# Mutating an antibody Fv against a Herbaspirillum transmembrane protein

Target, a Herbaspirillum transmembrane protein or possibly one domain of it: MKPSRLFIHPTLPERKVRHGFNWGALTLSTLWAFSEELLPQAGRLFAAEVAAKLLCTFDSPVTWSLALMLTLAKALYCGWRGNDWIVQSLTAKGYRLV

Starting antibody Fv, heavy and light variable domains: VH: EVQLQESGAELMKPGASVKISCKATGYTFDTFGIEWIKQRPGHSLEWIGEIITDPGIVYYNEKVKGKVTFTADASSNTAYMQLSSLTSEDSAVYYCARETKDNIYWGQGTTLTVSS VL: DIELTQSPATLSVTPGDSVSLSCRASQSVRNFLHWYQQKSHESPRLLIKYVSTLASGIPSRFSGSGSGTDFTLSINSVETEDFGVYFCQQLYKYPGTFGGGTKLDIK

In silico complex, binder last:
């Protein structure tokens, strides 16, 4: 297992960011993004959730299948990109990788 | 102890491209951030940019965007900076730097000379 | 870009003197300021991290103070090995800009 990446800040607590897949981001998606203060990503995820819900309002197997695929793609995307988004957010806040 | 070894001095013609390396030792290679700094003779230090190897994020100074490309090779613990379309303004010493909790370590510098 | 203005440009002193070097930022950089020393034909060396924290291996005669826009590097009882150029760098916003430098010369 690779060691976590350590980010330091002169006035804020240290943060550790794991490598690889973020299981919390996979399972909690938009809530996870808000909890991590990833507001641009949270907005995009919320829009995808709205789109999936709108697809579900059509009474069709095709639109239900599209809604499912969108939801699964969103969750996988969050899981794969989640830790990278945290790193980008930390560097924007003045954290430095050590 | 972290040590940064840069590639040797380069003499290049205008319009060519060059790739400067910065090898890190004394550190686990899985993830590192390398900053690149330029110093022209008689001038101050100029921040060029930074690469964070995992997730492969690069930050460039707007003034050098399009001239500079950062890459890294995890298997060799080496970061690279490629400069393209060289001009006499690119003649400088180029440093790489690595931050740790207690210090910031610098490479020895790579002198680049661009002349016709 | 955040501009850093260092003053004086050159400072001539006798070993044993105490000196202060100034770095002024064009906008607040909070505590995100480092001080470096560069001797002739050498790489820069970190002296002070985040305004006032000495880097490992740096003698206690060096100290830093300030916040926001005005920062000072102080050298108590300058030694012959301290002559060179001193730079400040802000890391509050990209790009992490450097000051123009202050050259510390022997009188």
């Amino acid at each position: 297992m690779k060691p976590s990446r350590l980010f330091i800040h002169p006035t804020l607590p240290e943060r550790k960011v794991r490598h690889g897949f973020n299981w919390g981001a996979l399972t909690l998606s938009t809530l996870w993004a808000f909890s991590e203060e990833l507001l641009p990503q949270a907005g995009r995820l919320f829009a995808a959730e709205v789109a999936a819900k709108l697809l579900c309002t059509f009474d069709s197997p095709v639109t239900w299948s599209l809604a499912l695929m969108l939801t699964l793609a969103k969750a996988l995307y969050c899981g794969w990109r989640g830790n990278d988004w945290i790193v980008q957010s930390l560097t924007a806040k003045g954290y430095r990788l050590v | 102890e972290v040590q940064l070894q840069e590639s040797g001095a380069e003499l290049m013609k205008p319009g060519a491209s060059v790739k400067i390396s910065c090898k890190a030792t004394g550190y686990t290679f899985d993830t590192f951030g390398i900053e690149w700094i330029k110093q022209r003779p008689g001038h101050s230090l100029e921040w060029i940019g930074e690469i964070i190897t995992d997730p492969g994020i690069v930050y460039y100074n707007e003034k050098v965007k399009g001239k500079v490309t950062f890459t890294a090779d995890a298997s060799s613990n080496t970061a690279y900076m490629q400069l393209s379309s060289l001009t006499s303004e690119d003649s400088a010493v180029y440093y790489c730097a690595r931050e740790t909790k207690d210090n910031i370590y610098w490479g020895q510098g790579t002198t680049l000379t661009v002349s016709s | 870009d955040i501009e850093l203005t260092q003053s004086p440009a050159t400072l001539s002193v006798t070993p044993g003197d105490s000196v202060s070097l100034s770095c002024r930022a064009s906008q607040s950089v909070r505590n995100f300021l480092h001080w470096y020393q560069q001797k002739s034909h050498e790489s820069p060396r970190l002296l002070i991290k985040y305004v006032s924290t000495l880097a490992s291996g740096i003698p206690s005669r060096f100290s830093g103070s300030g916040s926001g826009t005005d920062f000072t590097l102080s050298i108590n009882s300058v030694e012959t090995e301290d002559f060179g150029v001193y730079f400040c760098q802000q890391l509050y916003k990209y790009p992490g800009t450097f000051g123009g430098g202050t050259k510390l010369d022997i009188k």

The site has a helical face (Asp84, Val87, Gln88, Thr91) and a strand (Arg5 to Phe7). Loops supply the rest: Lys2, Pro3, Ile8 to Thr11, Glu14, His19 and Gly94 to Val98. Numbering runs sequentially along each chain. Antibody residues are always marked heavy or light, and unmarked residues belong to the target.

Every structure and binding outcome here is computed, not measured. Each candidate is built on the baseline, the best design so far. The first baseline is the starting Fv, which has no reliably predicted position on the target.

## 1. Heavy Tyr59 to Phe, light Tyr50 to Arg

One mutation removes a hydroxyl from CDR-H2, and the other swaps a ring for a positive charge in CDR-L2. Neither tyrosine has contacts that can be assigned. The prediction is a worse binder.

The candidate also lacks a dependable pose, so contacts cannot explain the decline. The starting Fv stays.

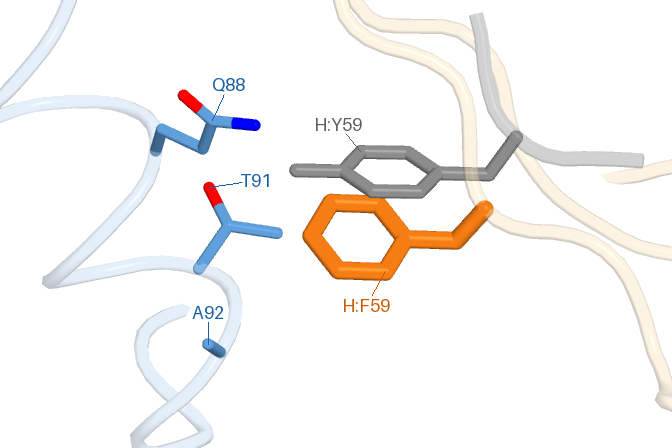
Heavy Tyr59 to Phe with target Gln88, Thr91 and Ala92, showing the old side chain in gray, the new one in orange and target residues in blue. These views use one predicted model apiece and draw its polar contacts as dashes; the discussion ignores those that don't recur across predictions.

## 2. Heavy Ile52 to Val, heavy Arg98 to Asp

These mutations shorten a CDR-H2 side chain and reverse a charge at the base of CDR-H3, both at positions with no established partners. They yield a binder predicted to grip the target less firmly than the baseline.

Again no clear pose emerges. The charge reversal could disturb the loop's support, but that is conjecture. Both are dropped.

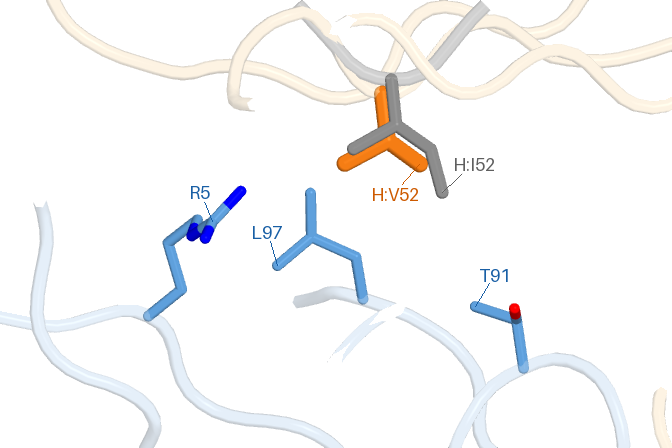
Heavy Ile52 to Val with target Arg5, Thr91 and Leu97.

## 3. Heavy Thr31 to Ser, heavy Gly33 to Ala

In CDR-H1, one position loses a methyl group and another gains one. Neither old residue has a known contact. With this pair, the model suggests, the Fv may well bind more avidly.

A credible pose appears, with heavy Ser31 against Arg5 and heavy Ala33 against Leu97. Alanine offers the leucine a small nonpolar surface and may also steady the loop, although the two mutations cannot be judged separately. This becomes the baseline.

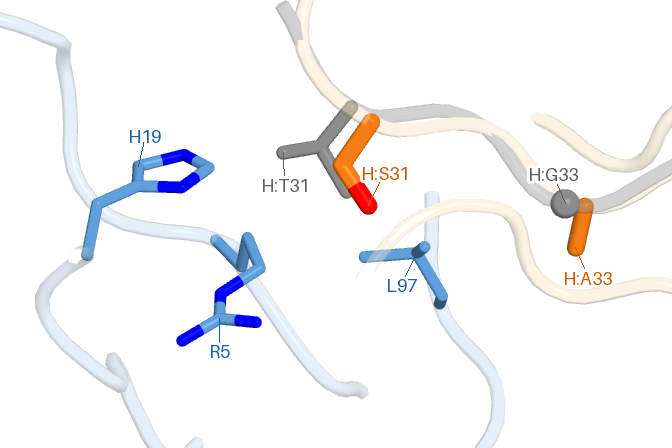
Heavy Thr31 to Ser and Gly33 to Ala with target Arg5, His19 and Leu97.

## 4. Heavy Ser31 to Tyr, heavy Ile57 to Tyr

Heavy Ser31 rests on Arg5, and heavy Ile57, in CDR-H2, on Gln88. In the double tyrosine variant, the computed bond with the target is about as strong as in the baseline.

Heavy Tyr31 hydrogen-bonds to the Ser4 backbone and lies against Arg5, His19 and Leu97. Heavy Tyr57 hydrogen-bonds to the Asp84 backbone and covers Val87 and Gln88, while heavy Phe29 reaches Pro3. The added contacts bring no net gain, perhaps because immobilizing large side chains and stripping water from their hydroxyls has a cost. The baseline stands.

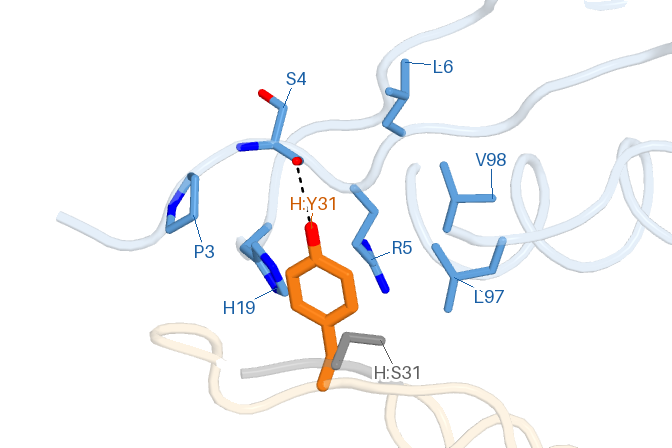
Heavy Ser31 to Tyr with target Pro3 to Leu6, His19, Leu97 and Val98.

## 5. Heavy Ile52 to Leu, heavy Asp54 to Ala

Heavy Ile52 only grazes Thr91 and Leu97. Heavy Asp54 forms a salt bridge and a backbone hydrogen bond with Arg5, and both touches and hydrogen-bonds to His19. It also sits near the like charge of Asp84. The prediction is essentially no change in binding.

Heavy Leu52 settles against Leu97, and heavy Ala54 keeps only the backbone bond. Better packing and relief from repulsion may offset the lost polar contacts. Neither mutation is kept.

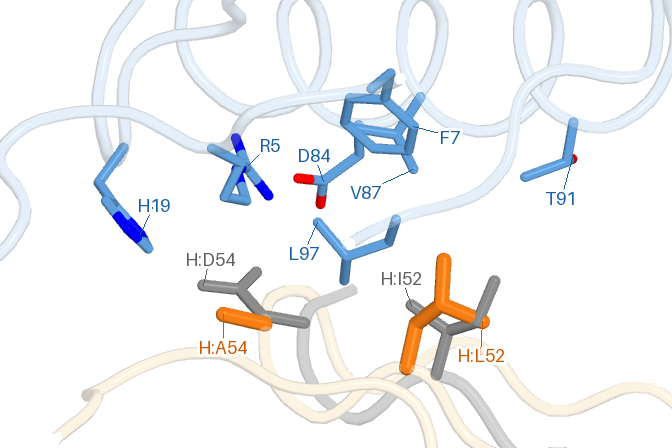
Heavy Asp54 to Ala and Ile52 to Leu with target Arg5, Phe7, His19, Asp84, Val87, Thr91 and Leu97.

## 6. Heavy Lys101 to Pro, light Phe32 to Trp

Heavy Lys101, in CDR-H3, pairs with Glu14, and light Phe32, in CDR-L1, leans on Pro10. The mutations yield a binder expected to grip about as firmly as the baseline.

Light Trp32 spreads over Ile8, His9 and Pro10, and heavy Pro101 meets Val98. Packing shifts elsewhere, with new contacts to Leu97, Val98 and Arg96. However, the Glu14 salt bridge disappears, as do those from heavy Glu50 to Arg96 and heavy Asp54 to Arg5. Packing and charge pairing seem to trade evenly, and the baseline stays.

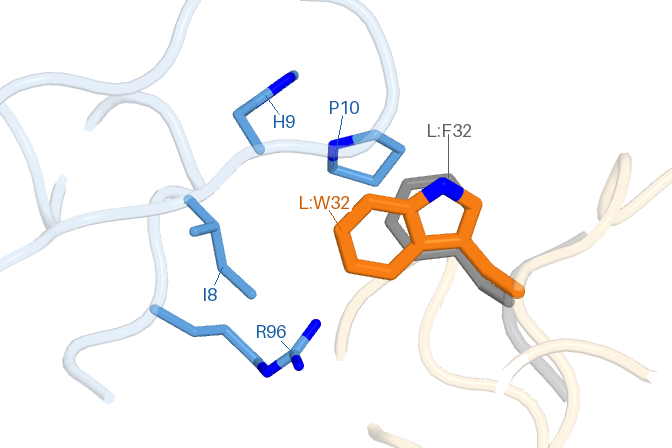
Light Phe32 to Trp with target Ile8, His9, Pro10 and Arg96, the old binder laid onto the new pose.

## 7. Heavy Glu50 to Asp, heavy Thr100 to Trp

Heavy Glu50, in CDR-H2, forms a salt bridge with Arg96, while heavy Thr100, in CDR-H3, brushes Val98. With these mutations, the modelled Fv may well bind less avidly.

Its placement becomes uncertain. The shorter acid might fall short of Arg96, or the tryptophan might crowd Val98. Both are discarded.

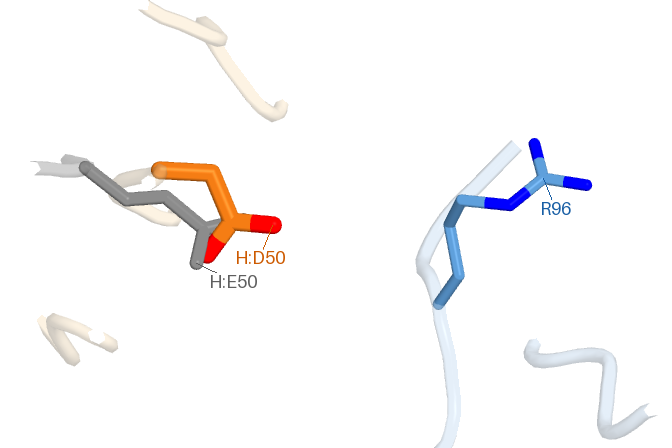
Heavy Glu50 to Asp with target Arg96.

## 8. Heavy Lys101 to Trp, light Leu91 to Ser

Heavy Lys101 is the partner of Glu14, and light Leu91, in CDR-L3, has no consistent target contact. In this variant, the predicted bond is far weaker than in the baseline.

No trustworthy pose survives. Candidate 6 gives up the same salt bridge without a net penalty, so that loss alone is an unlikely explanation. The bulk of tryptophan, or a gap left by serine between the loops, is more plausible. The baseline holds.

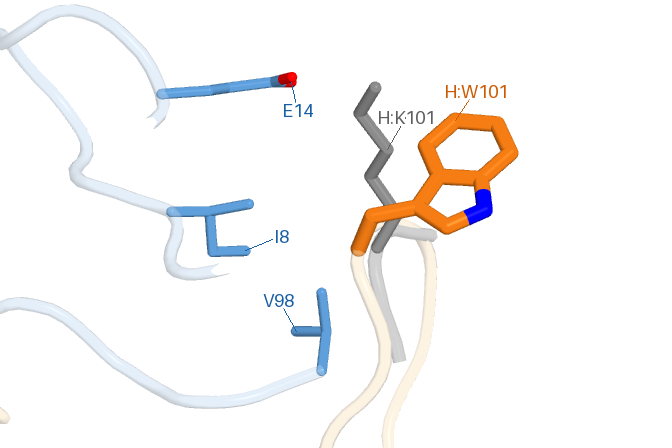
Heavy Lys101 to Trp with target Ile8, Glu14 and Val98, the variant laid onto the earlier design's pose.

## 9. Light Phe32 to Trp, light Tyr94 to Arg

Light Phe32 contacts Pro10, and light Tyr94, in CDR-L3, just skims Arg96. The prediction is a better binder.

Light Trp32 covers Ile8, His9, Pro10 and Arg96. Light Arg94 hydrogen-bonds to the backbone of Thr91 and Tyr95, plausibly because carbonyls near a helix end suit arginine's donor groups. Heavy Ile52 gains Leu97, heavy Glu99 gains Val98 and light Arg30 gains Thr11. Salt bridges from heavy Glu35 and heavy Glu50 to Arg96, and from heavy Asp54 to Arg5, are lost.

Comparison with candidate 6 hints that the arginine matters, but the proline there could have masked a benefit from tryptophan. Both mutations carry forward.

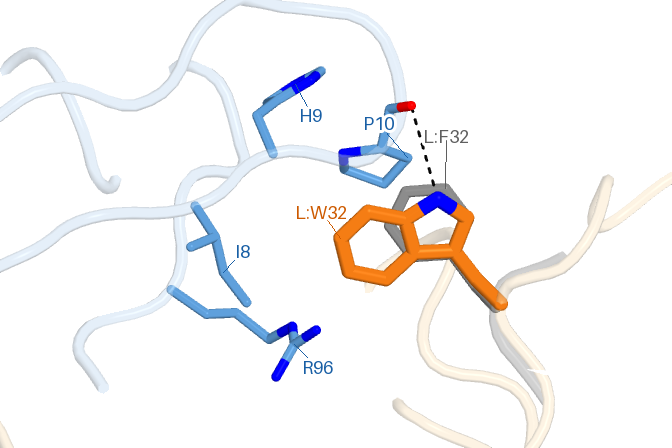
Light Phe32 to Trp with target Ile8, His9, Pro10 and Arg96, the old binder laid onto the new pose.

## 10. Heavy Ile52 to Arg, light Tyr92 to Asp

Heavy Ile52 now lies against Leu97, and light Tyr92, in CDR-L3, against Pro10 and Thr11. The mutations yield a binder predicted to grip far less firmly than the baseline.

The model can no longer place the Fv with confidence. Each mutation puts a charge where an uncharged side chain was packing, which probably costs both fit and hydration. Either could be responsible, and neither is kept.

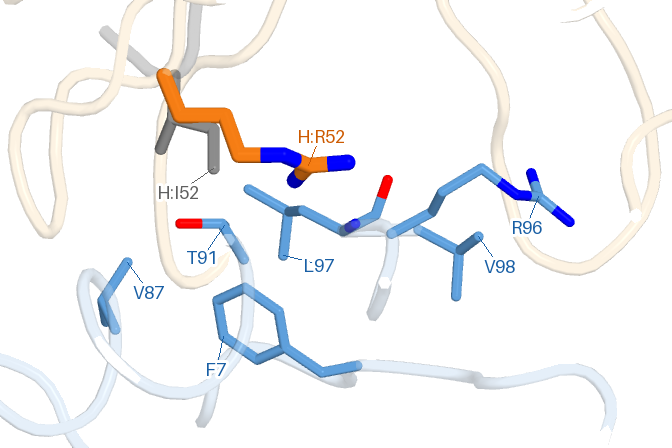
Heavy Ile52 to Arg with target Phe7, Val87, Thr91 and Arg96 to Val98, the variant laid onto the earlier design's pose.

## 11. Heavy Ile104 to Ser, light Val51 to Ala

Neither heavy Ile104, in CDR-H3, nor light Val51, in CDR-L2, touches the target consistently. With the smaller residues, the prediction is that the Fv may well bind more avidly.

The replacements make no lasting contact either. Elsewhere, heavy Thr28 meets Lys2 and Pro3, and heavy Asp30 forms a salt bridge with Lys2. Heavy Ser31 leaves Arg5, heavy Glu99 leaves Val98 and light Arg30 leaves Thr11. The effect looks indirect, perhaps a reseating of the loops. This is the new baseline.

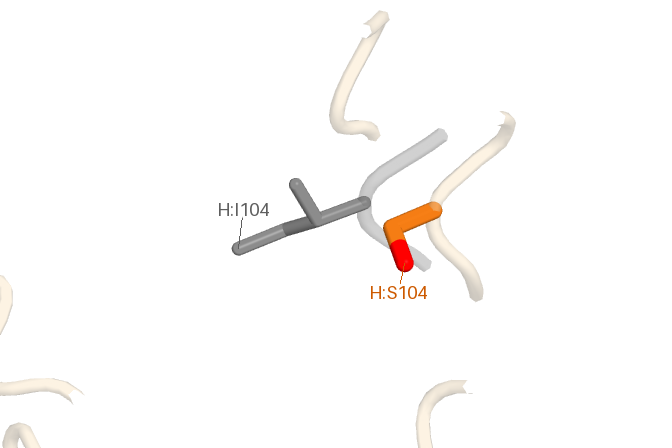
Heavy Ile104 to Ser, with no target residue close enough to be drawn.

## 12. Heavy Asp30 to Glu, heavy Glu99 to Val

Heavy Asp30 touches Lys2 and pairs with its charge, and heavy Glu99 forms a salt bridge with Arg96. In this variant, the modelled bond is roughly as strong as in the baseline.

Heavy Glu30 preserves both interactions with Lys2, while heavy Val99 only glances off Leu97 and Val98. Light Arg94 now lies near the like charge of Arg96, and heavy Lys101 loses contact with Leu6. The Arg96 salt bridge appears dispensable, unless the longer acid compensates. The baseline is unchanged.

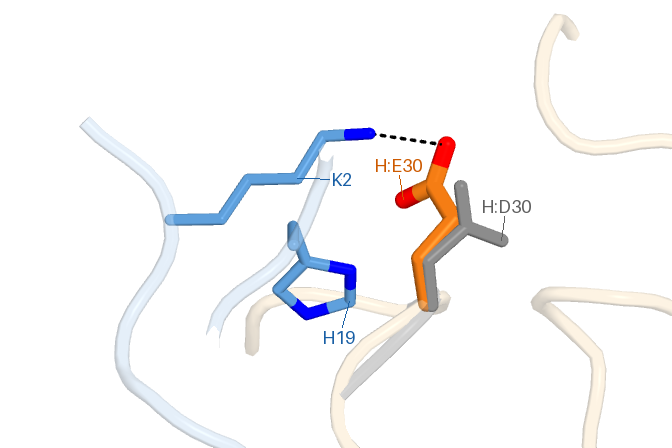
Heavy Asp30 to Glu with target Lys2 and His19.

## 13. Heavy Asp30 to Glu, heavy Glu50 to Phe

Heavy Asp30 is paired with Lys2, whereas heavy Glu50 has had no steady partner since candidate 9. The prediction is a better binder.

Heavy Glu30 keeps the salt bridge, and heavy Phe50 presses on Thr91. Heavy Ile57 also reaches Thr91, and light Arg94 meets Gly94. Replacing an idle acid with a ring that covers the helix is the likelier source of the gain, though candidate 12 does not cleanly isolate heavy Glu30. Both mutations join the baseline.

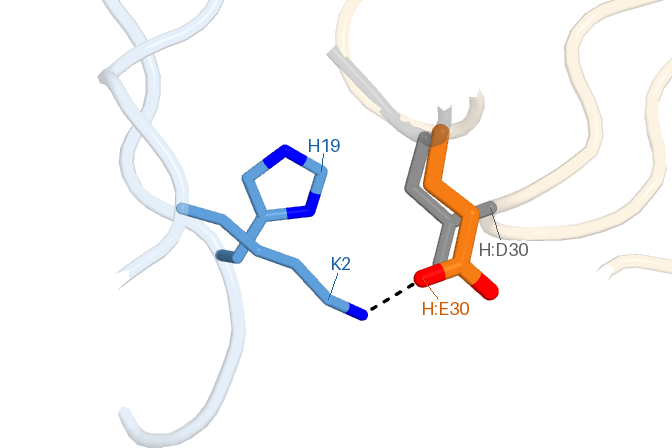
Heavy Asp30 to Glu with target Lys2 and His19.

## 14. Heavy Ile57 to Leu, light Gly96 to Tyr

Heavy Ile57 lies across Val87, Gln88 and Thr91, while light Gly96, in CDR-L3, has no regular target contact. The mutations yield a binder computed to grip about as firmly as the baseline.

Heavy Leu57 covers the same residues, and light Tyr96 adds contact with Arg96. Together with candidate 4, this suggests that the helix accepts several sizeable, mostly nonpolar side chains. The baseline stays.

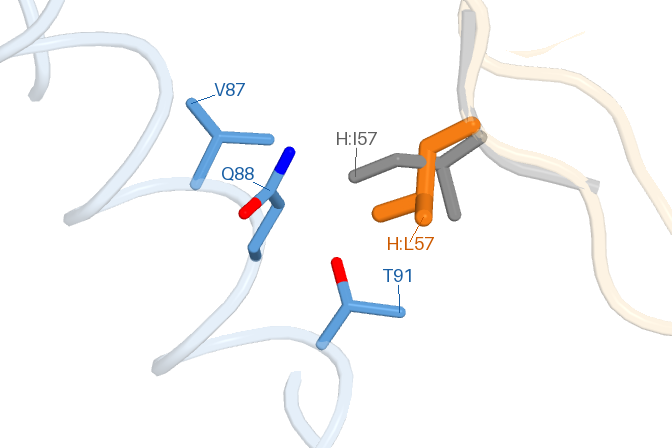
Heavy Ile57 to Leu with target Val87, Gln88 and Thr91.

## 15. Heavy Tyr59 to Gln, light Leu91 to Met

Heavy Tyr59 has no stable contact, and light Leu91 now rests against Arg96. With this pair, the modelled Fv may well bind much as before.

Heavy Gln59 likewise finds no partner, and light Met91 takes over the Arg96 contact, presumably as an equivalent nonpolar surface. Neither is adopted.

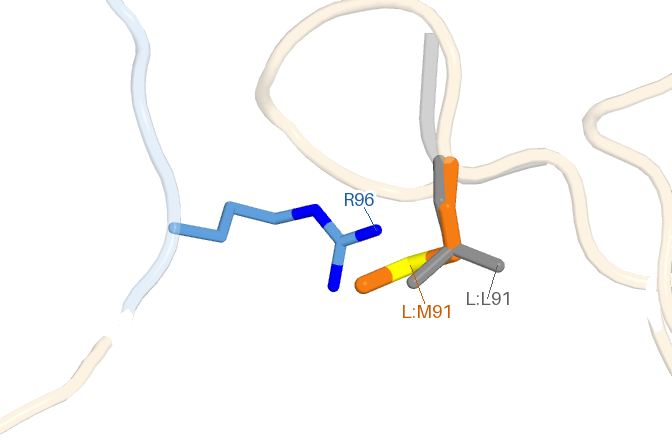
Light Leu91 to Met with target Arg96.

## The resulting design

Candidate 13 is the best overall. It is predicted to bind far better than the starting Fv, with moderate confidence in its interface. It carries heavy Glu30, Ser31, Ala33, Phe50 and Ser104, and light Trp32, Ala51 and Arg94.

Final sequence: VH: EVQLQESGAELMKPGASVKISCKATGYTFESFAIEWIKQRPGHSLEWIGFIITDPGIVYYNEKVKGKVTFTADASSNTAYMQLSSLTSEDSAVYYCARETKDNSYWGQGTTLTVSS VL: DIELTQSPATLSVTPGDSVSLSCRASQSVRNWLHWYQQKSHESPRLLIKYASTLASGIPSRFSGSGSGTDFTLSINSVETEDFGVYFCQQLYKRPGTFGGGTKLDIK

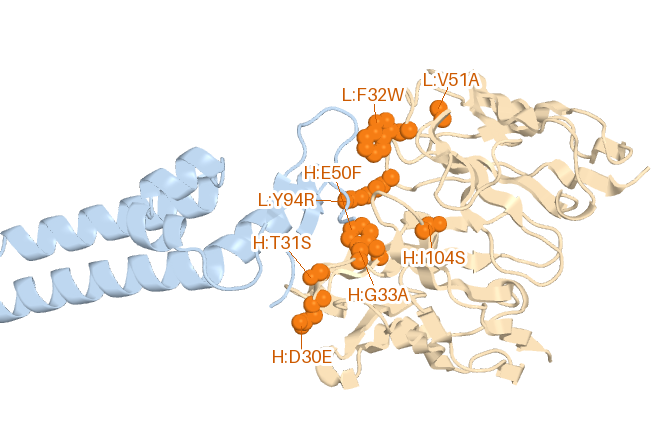
The whole final complex, with the target in pale blue, the binder in pale orange and side chains that differ from the start as orange spheres.

## What the target wants

The predictions favor nonpolar cover for the helix and the nearby Leu97 and Val98. Heavy Phe50, heavy Pro55 and heavy Ile57 cover the helix, heavy Ala33 and heavy Ile52 meet Leu97, and heavy Phe32 meets Val98. On the light chain, they favor aromatics at positions 32 and 92 against the Pro10 loop, leucine or methionine at 91 against Arg96, and arginine at 94 to reach the target backbone.

Polar contacts complete the modelled interface. An acid at heavy 30 pairs with Lys2, beside heavy Thr28, and heavy Ser31 hydrogen-bonds to His19 and the Pro3 backbone. Heavy Asp54, heavy Glu99 and heavy Lys101 pair with Arg5, Arg96 and Glu14 respectively, although each is replaced in some candidate without a predicted net loss. Small residues at heavy 104 and light 51 are favored together, apparently indirectly.

The predictions argue against charges at heavy 52 and light 92, tryptophan at heavy 100 or 101, serine at light 91, and aspartate at heavy 50 or 98. Each of these warnings comes from a paired mutation, so the individual blame is uncertain. Extra contacts alone do not reliably improve predicted binding.